# Side-chain swaps in a nanobody against a rhodanese-like protein

The target was a rhodanese-like domain-containing protein from Bacteroidota.

Target sequence: MIKTMLILLGVITTMYLGYLAYRFVNLDSALATKIAKGGIILDVRTVKEYNTGHIKGSINISMGTIRDRYIELDPEKTYITTCSHGLRSVKVQKILKELGFKHVYNGGAWVDLEKIVNQQDNSK

Starting nanobody, numbered sequentially along the chain: DVQLVESGGGLVQPGGSLRLSCAASGRPLSDFDAGWFRQAPGKEREFIGVINWDGSRTYYAVSEKGRFTISRDNSKNTLYLQMNSLRPEDTAVYYCAASRRRRYYDTEPPERYWGQGTLVTVSS

Predicted structure:
């Protein structure tokens, strides 16, 4: 009884870890390719948040100002939006697409995206 | 669709001031958000600032550090850039740009129009 329960828990845990690894690998590959091809990381957090830490080389236009500041961006370039938790980055992606930007992708939380950027530097 | 012509560039000494104008024709400038960019020799085009279509909001690049002021006069169909405390590193070709605001349901790419530029040289 207890031995069977431990075996089932081990199987469920292994399957969950496999699922997480699968998601991580697929997410990293899609974003890594876009960054390698010259995608620009657009951090949509507030200036205060950005100043506490951000991805080197990223640009900062807060979600609250993007509808006024989109002219800073080149509509023909590729942008990867990022923020603290991945919610603002989705909203700004939608806003920029409504403004006619063709190549805007959600990069999610900036700390996760930074790992992808750092792995590209190590694998040159 | 809209034509933009910059004027007011020239040679100015360090510490001096210069006012650039951008005359629009073909369409009212009030249809557009508008901004200023510059490009120094051998560098990428750099954003200076933007003013929205009715002039109620302006945003400036941090690099100008409060020395530049953008204004618009929609009745004269003209955008302005007042530059103060000029330094040799401000030497560049200055461009005005206009971008059409998109309504929520409009899926066309943002229109982006550029002037041909006006040269500003800051040298003693």
């Amino acid at each position: 009884m207890i031995k069977t329960m431990l075996i089932l828990l081990g199987v469920i845990t292994t399957m969950y870890l496999g699922y997480l690894a699968y998601r991580f690998v697929n997410l990293d590959s899609a974003l890594a390719t876009k960054i390698a091809k010259g995608g620009i990381i657009l951090d949509v957090r507030t200036v205060k948040e950005y100043n506490t830490g951000h991805i080197k080389g990223s640009i900062n236009i807060s979600m609250g100002t993007i509808r006024d500041r989109y002219i800073e961006l080149d509509p023909e370039k590729t942008y990867i939006t990022t923020c603290s938790h991945g919610l603002r980055s989705v909203k700004v992606q939608k806003i920029l697409k409504e403004l006619g930007f063709k190549h805007v992708y959600n990069g999610g939380a900036w700390v996760d995206l930074e790992k992808i950027v750092n792995q590209q530097d190590n694998s040159k | 669709d809209v034509q933009l012509v910059e004027s007011g560039g020239g040679l100015v000494q360090p510490g001096g001031s210069l006012r650039l104008s951008c005359a629009a024709s073909g369409r009212p400038l009030s249809d557009f958000d508008a901004g200023w960019f510059r490009q120094a020799p051998g560098k990428e085009r750099e954003f200076i600032g933007v003013i929205n279509w009715d002039g109620s909001r302006t945003y400036y690049a941090v690099s100008e550090k409060g020395r530049f002021t953008i204004s618009r006069d929609n009745s004269k169909n003209t955008l302005y850039l007042q530059m103060n405390s000029l330094r040799p590193e401000d030497t560049a070709v200055y461009y005005c740009a206009a971008s059409r605001r998109r309504r929520y349901y409009d899926t066309e790419p943002p229109e982006r129009y550029w002037g041909q530029g006006t040269l500003v040289t800051v040298s003693s």

Every structure and binding effect described here was computed rather than measured.

## 1. S99W

The first mutant put tryptophan in place of the nanobody's Ser99, a CDR3 residue lying against Tyr70 and Ile71 on a target helix. The swap was predicted to be deleterious, and the starting design remained the reference, the best design so far. The mutant could not be placed reliably on the target, possibly because an indole needs more room than the helix left.

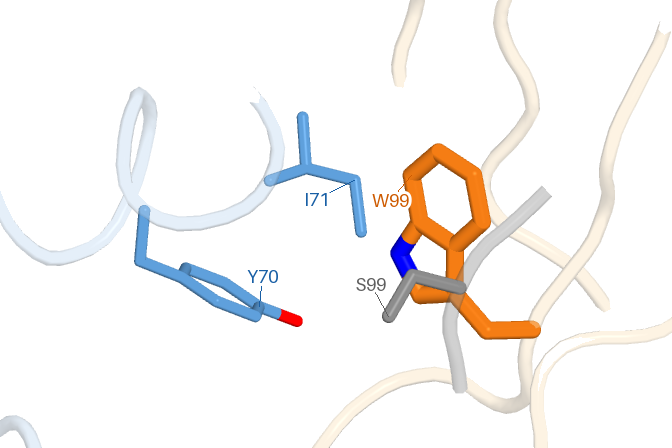
S99W beside target Tyr70 and Ile71, with the old side chain in gray, the new one in orange and target residues in blue. These views use one predicted model apiece and draw its polar contacts as dashes; the discussion ignores those that don't recur across predictions.

## 2. V50F+R57Y

In CDR2, Val50 touched target Ile71, and Arg57 formed a salt bridge with target Asp68. Making both aromatic was predicted to weaken binding, so neither swap was kept. No trustworthy complex emerged. Crowding at position 50 and loss of the charge pair were both plausible causes, but this mutant could not separate them.

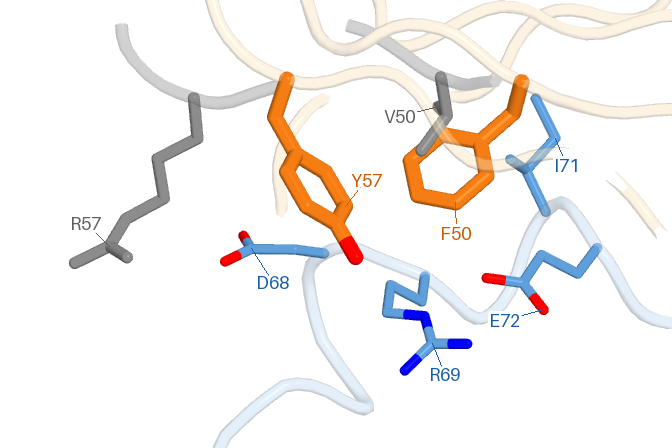
V50F+R57Y with target Asp68, Arg69, Ile71 and Glu72.

## 3. E108Y+R112W

Both swaps fell in CDR3, where Glu108 only grazed target Gly100, while Arg112 hydrogen-bonded to the backbone of target Ile71 and Leu73 and rested against Ile71 and Pro75. The mutant was inferior by the score and was dropped. Its binding mode was uncertain. Tryptophan cannot reproduce arginine's spread of hydrogen-bond donors, which may explain the result, although Tyr108 could also have contributed.

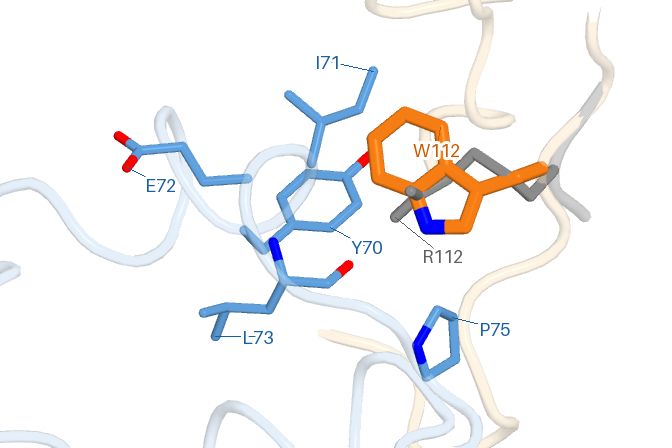
R112W laid onto the reference pose, with target Tyr70, Ile71, Glu72, Leu73 and Pro75.

## 4. E111Q

Glu111 in CDR3, which had no persistent contact with the target, was exchanged for its uncharged amide. Predicted affinity increased, and the mutant became the reference. Gln111 made no lasting contact either, so direct interactions did not explain the gain. Removing a negative charge might have helped near a target site with several acidic residues.

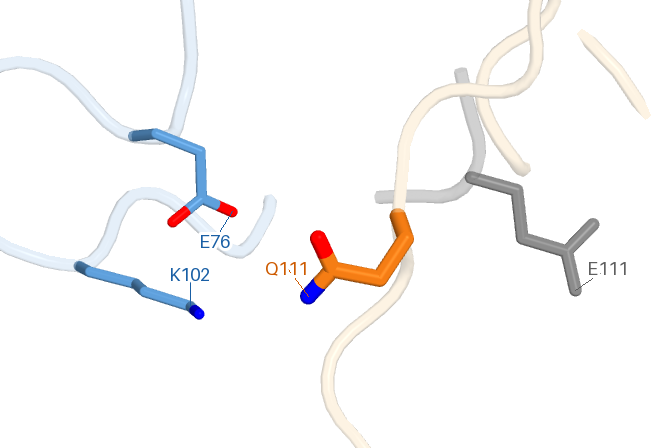
E111Q with target Glu76 and Lys102.

## 5. A97G+R112T

This mutant shortened two CDR3 residues: Ala97, which brushed target Ile71, and Arg112, which held the target backbone at Ile71 and Leu73. By the model it was far less likely to bind, and the reference stood. No dependable pose was found. Threonine was probably too short to reach that backbone, but glycine may also have loosened the base of the loop.

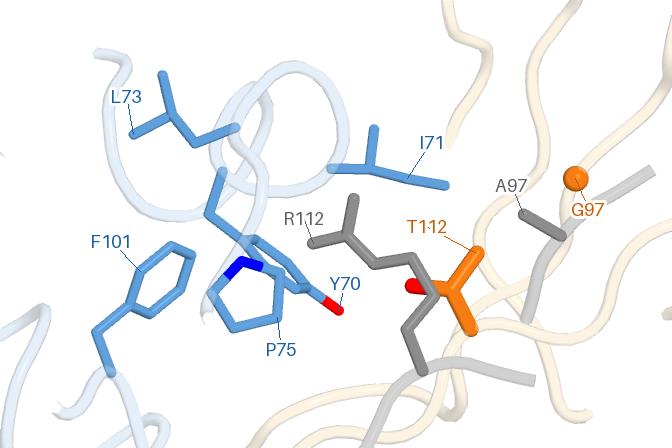
A97G+R112T with target Tyr70, Ile71, Leu73, Pro75 and Phe101.

## 6. R102Y

The nanobody's Arg102, in CDR3, lay against Glu98 in another helical stretch of the target. Tyrosine here was predicted to strengthen binding greatly, and it joined Gln111 in the reference.

Tyr102 also leaned on Glu98, while elsewhere target Ile71 gained contact with nanobody Asp33 and lost it with Ser99. Despite their opposite charges, Arg102 had shown no salt bridge to Glu98. A flat, less flexible ring may simply have covered the glutamate's aliphatic portion better.

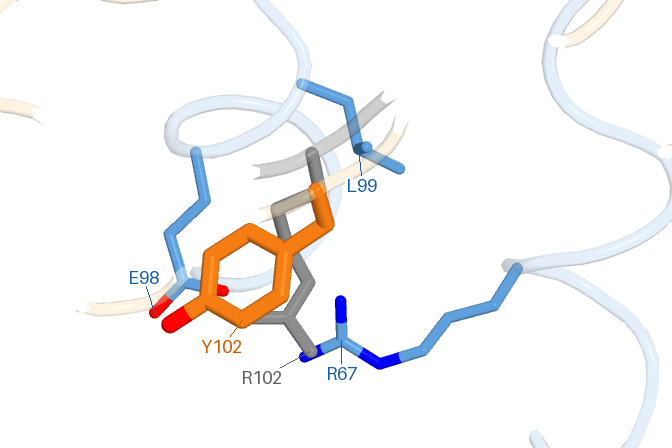
R102Y with target Arg67, Glu98 and Leu99.

## 7. F32Y

This swap added a hydroxyl to Phe32, a CDR1 residue with no consistent partner on the target. It was predicted to be neutral and was not carried forward. Tyr32 found no partner either, so the hydroxyl presumably had little to offer the interface.

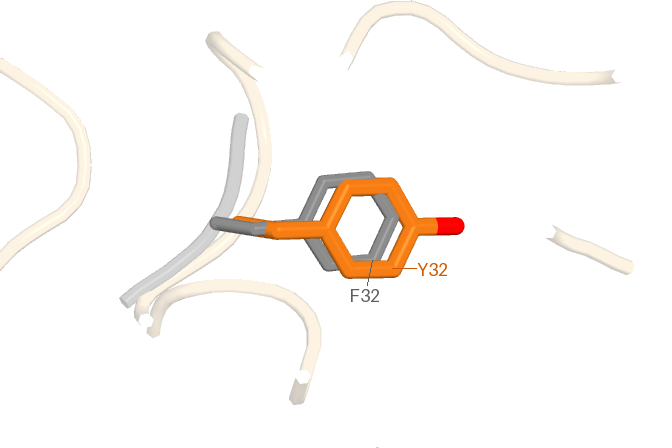
F32Y, with no target residue near enough to be drawn.

## 8. L29F+P109L

Leu29 in CDR1 made no stable target contact, whereas Pro109 in CDR3 skimmed target Lys97, Glu98 and Gly100. The double swap was predicted to be beneficial, and both changes entered the reference.

Phe29 stayed out of the interface, and Leu109 settled against target Glu98. Firmer packing by leucine was the more obvious explanation, but neither swap was tested alone, and Phe29 could have acted through the shape of CDR1.

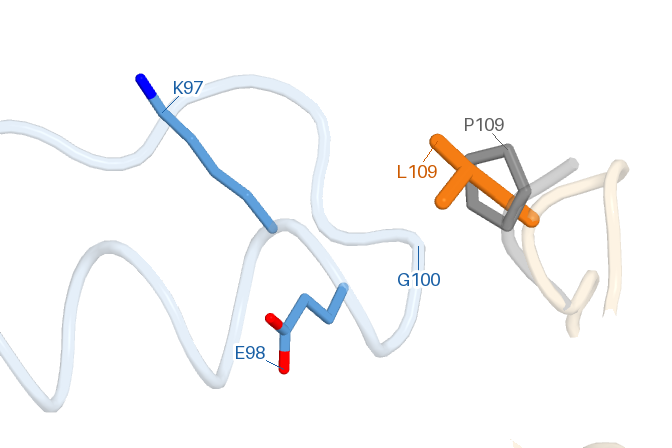
P109L with target Lys97, Glu98 and Gly100.

## 9. V50I

Val50, the CDR2 neighbour of target Ile71, was lengthened by one carbon. Predicted affinity decreased, so valine stayed. Ile50 reached target Arg69 and Glu72 as well as Ile71, but nanobody Asp33 lost its contact with Ile71. The larger side chain may have acted as a wedge, touching more of the helix while spoiling the fit nearby.

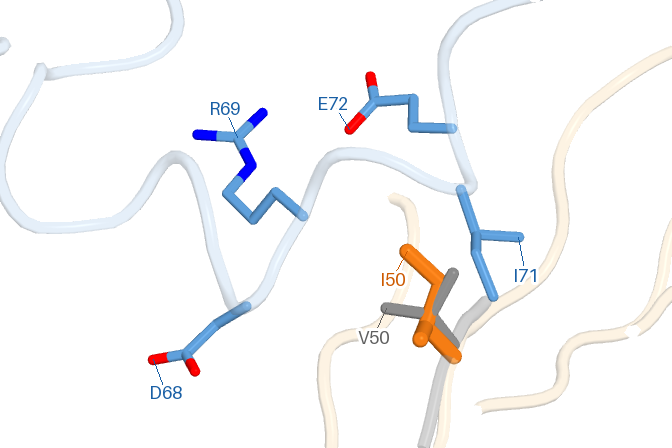
V50I with target Asp68, Arg69, Ile71 and Glu72.

## 10. Y102T

Threonine replaced the CDR3 tyrosine that sat against target Glu98. The mutant was less likely to bind, by the model, and Tyr102 was retained. Thr102 made only glancing contact with target Glu98 and Leu99. Taken with the arginine result, this suggested that the position needed both reach and a broad packing face.

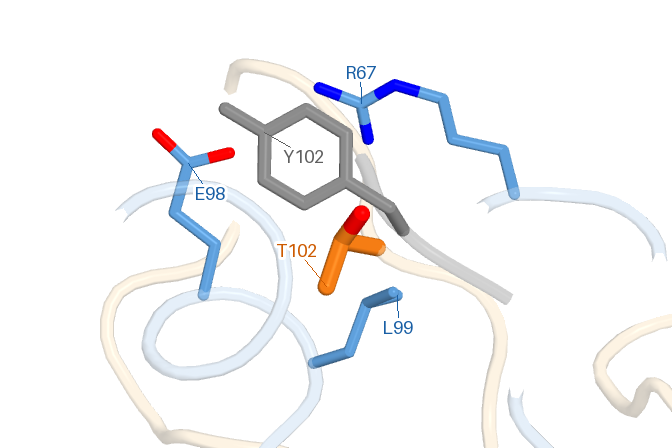
Y102T with target Arg67, Glu98 and Leu99.

## 11. D33G

Asp33 in CDR1 hydrogen-bonded to target Tyr70 and lay against both Tyr70 and Ile71. Removing its side chain was predicted to be deleterious, leaving the reference unchanged.

Gly33 kept only a faint contact with Ile71. Nanobody Val50, Asn52 and Tyr59 picked up target Arg69, Asp68 and Thr65, respectively, but Tyr59 lost its hydrogen bond to Arg69, and nanobody Leu109 came away from target Glu98. Such scattered changes suggested that Asp33 helped set how the whole nanobody sat.

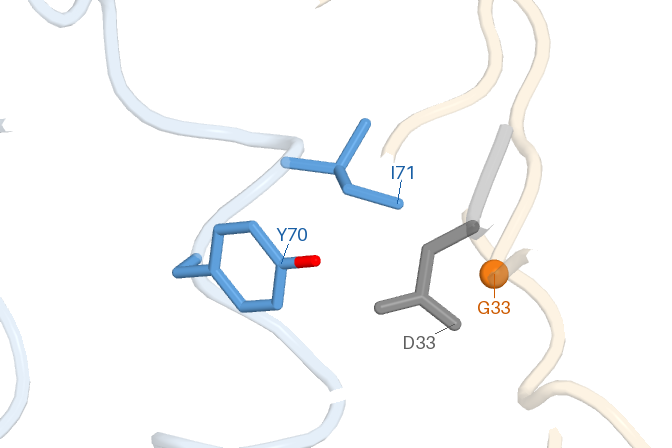
D33G with target Tyr70 and Ile71.

## 12. S99F

In the reference, CDR3 Ser99 now rested on target Tyr70 alone. Phenylalanine in its place was predicted to weaken binding severely and was discarded. As with tryptophan, the model settled on no convincing complex. Both results were consistent with a space beside Tyr70 too tight for an aromatic ring.

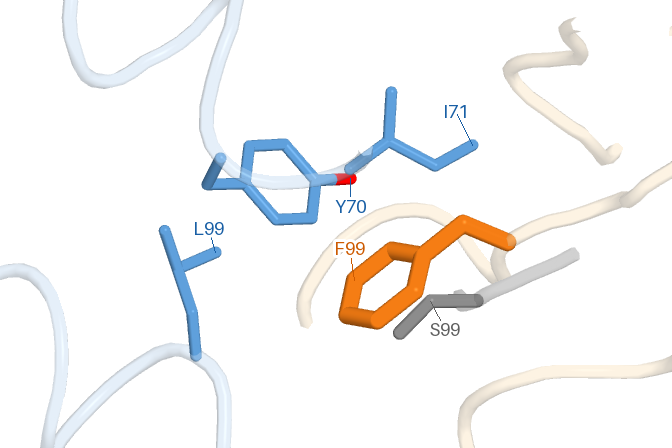
S99F with target Tyr70, Ile71 and Leu99.

## 13. Y59W

Tyr59 in CDR2 lay along target Arg69 and hydrogen-bonded to it. With tryptophan there, predicted affinity decreased sharply, and the reference kept its tyrosine.

Trp59 touched target Asp68 and Arg69, and the nanobody's framework Phe37 gained contact with target Glu72, but the hydrogen bond was gone. Extra ring surface apparently could not make up for a well-placed phenolic hydroxyl.

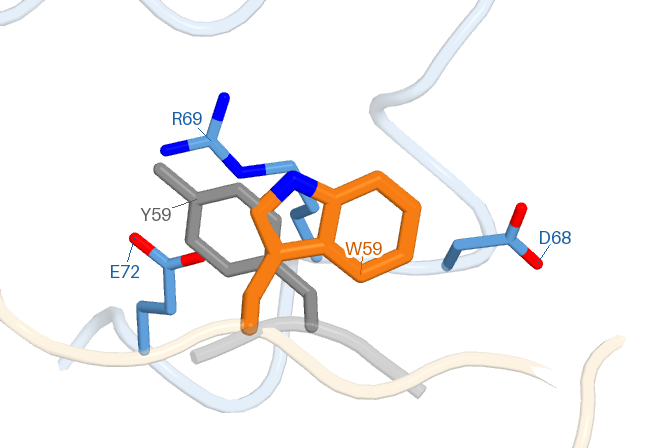
Y59W with target Asp68, Arg69 and Glu72.

## 14. D33M

This mutant put a longer, nonpolar side chain in place of CDR1 Asp33, the hydrogen-bond partner of target Tyr70 and neighbour of Ile71. It was far inferior by the score and was not kept.

Met33 contacted target Asp68, Tyr70 and Ile71, while Tyr70 hydrogen-bonded instead to nanobody Ser99 and the backbone of nanobody Arg100. Elsewhere in the nanobody, Phe37 lost target Ile71, Tyr102 lost target Glu98, and Tyr59 no longer hydrogen-bonded to target Arg69. Like glycine, methionine lacked the carboxylate, and its bulk may have further disturbed the fit.

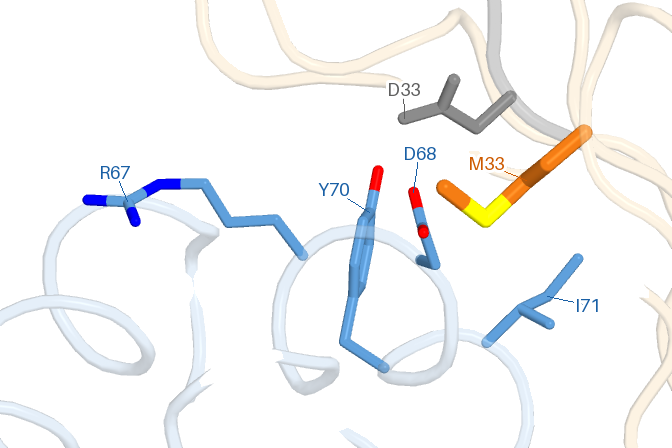
D33M with target Arg67, Asp68, Tyr70 and Ile71.

## 15. V50A

Here CDR2 Val50, still against target Ile71, was trimmed to alanine. The swap was predicted to be neutral, and the reference kept valine. Ala50 still reached Ile71, and framework Phe47 now touched it too, perhaps compensating for the lost methyl groups. The position seemed to tolerate shrinking better than growth.

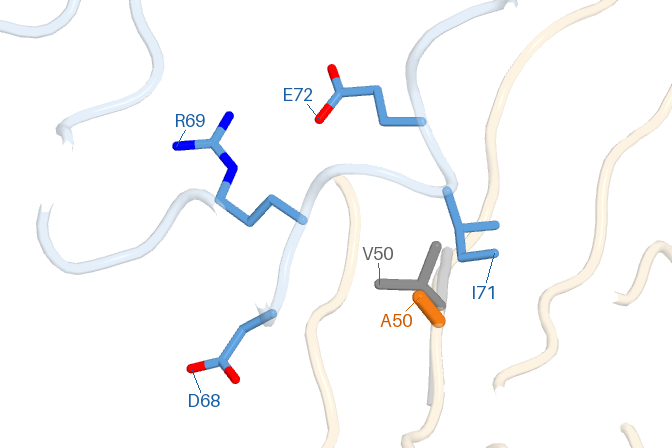
V50A with target Asp68, Arg69, Ile71 and Glu72.

## The final design and what the target favored

The best design carried L29F+R102Y+P109L+E111Q. It was far superior to the start by the score, and its interface was modelled with confidence.

Final nanobody: DVQLVESGGGLVQPGGSLRLSCAASGRPFSDFDAGWFRQAPGKEREFIGVINWDGSRTYYAVSEKGRFTISRDNSKNTLYLQMNSLRPEDTAVYYCAASRRYRYYDTELPQRYWGQGTLVTVSS

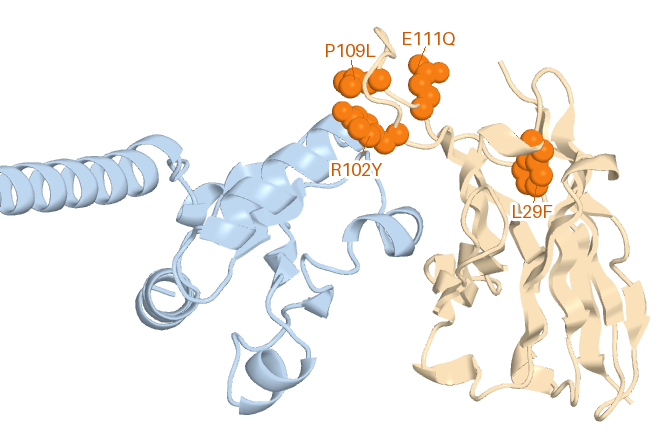
The final complex, with the target in pale blue, the nanobody in pale orange and side chains that differ from the start as orange spheres.

Along the target helix from Asp68 to Glu72, the predictions favored specific polar partners: the nanobody's Asp33 for Tyr70 and its Tyr59 for Arg69. They also supported keeping nanobody Arg57 for target Asp68 and Arg112 for the target backbone at Ile71 and Leu73, although both arginines were only changed in double mutants. Small side chains were preferred against this helix, with serine at nanobody position 99 and valine or alanine at 50. Framework Phe37, Phe47 and Arg45, which were never varied, met target Ile71, Glu72 and Asp74, the last through a salt bridge.

Around target Glu98 and Leu99, the predictions favored packing by CDR3. Tyr102 had the clearest support, Leu109 was beneficial as a pair with Phe29, and the unvaried Pro110 covered Leu99. Outside the direct contacts, glutamine was preferred to glutamate at nanobody position 111.

The predictions argued against added bulk at nanobody positions 50 and 99, and against trading a hydrogen bond for hydrophobic surface. Ile50, Trp59 and Met33 each touched more of the target than the residue they replaced, yet each lowered predicted affinity.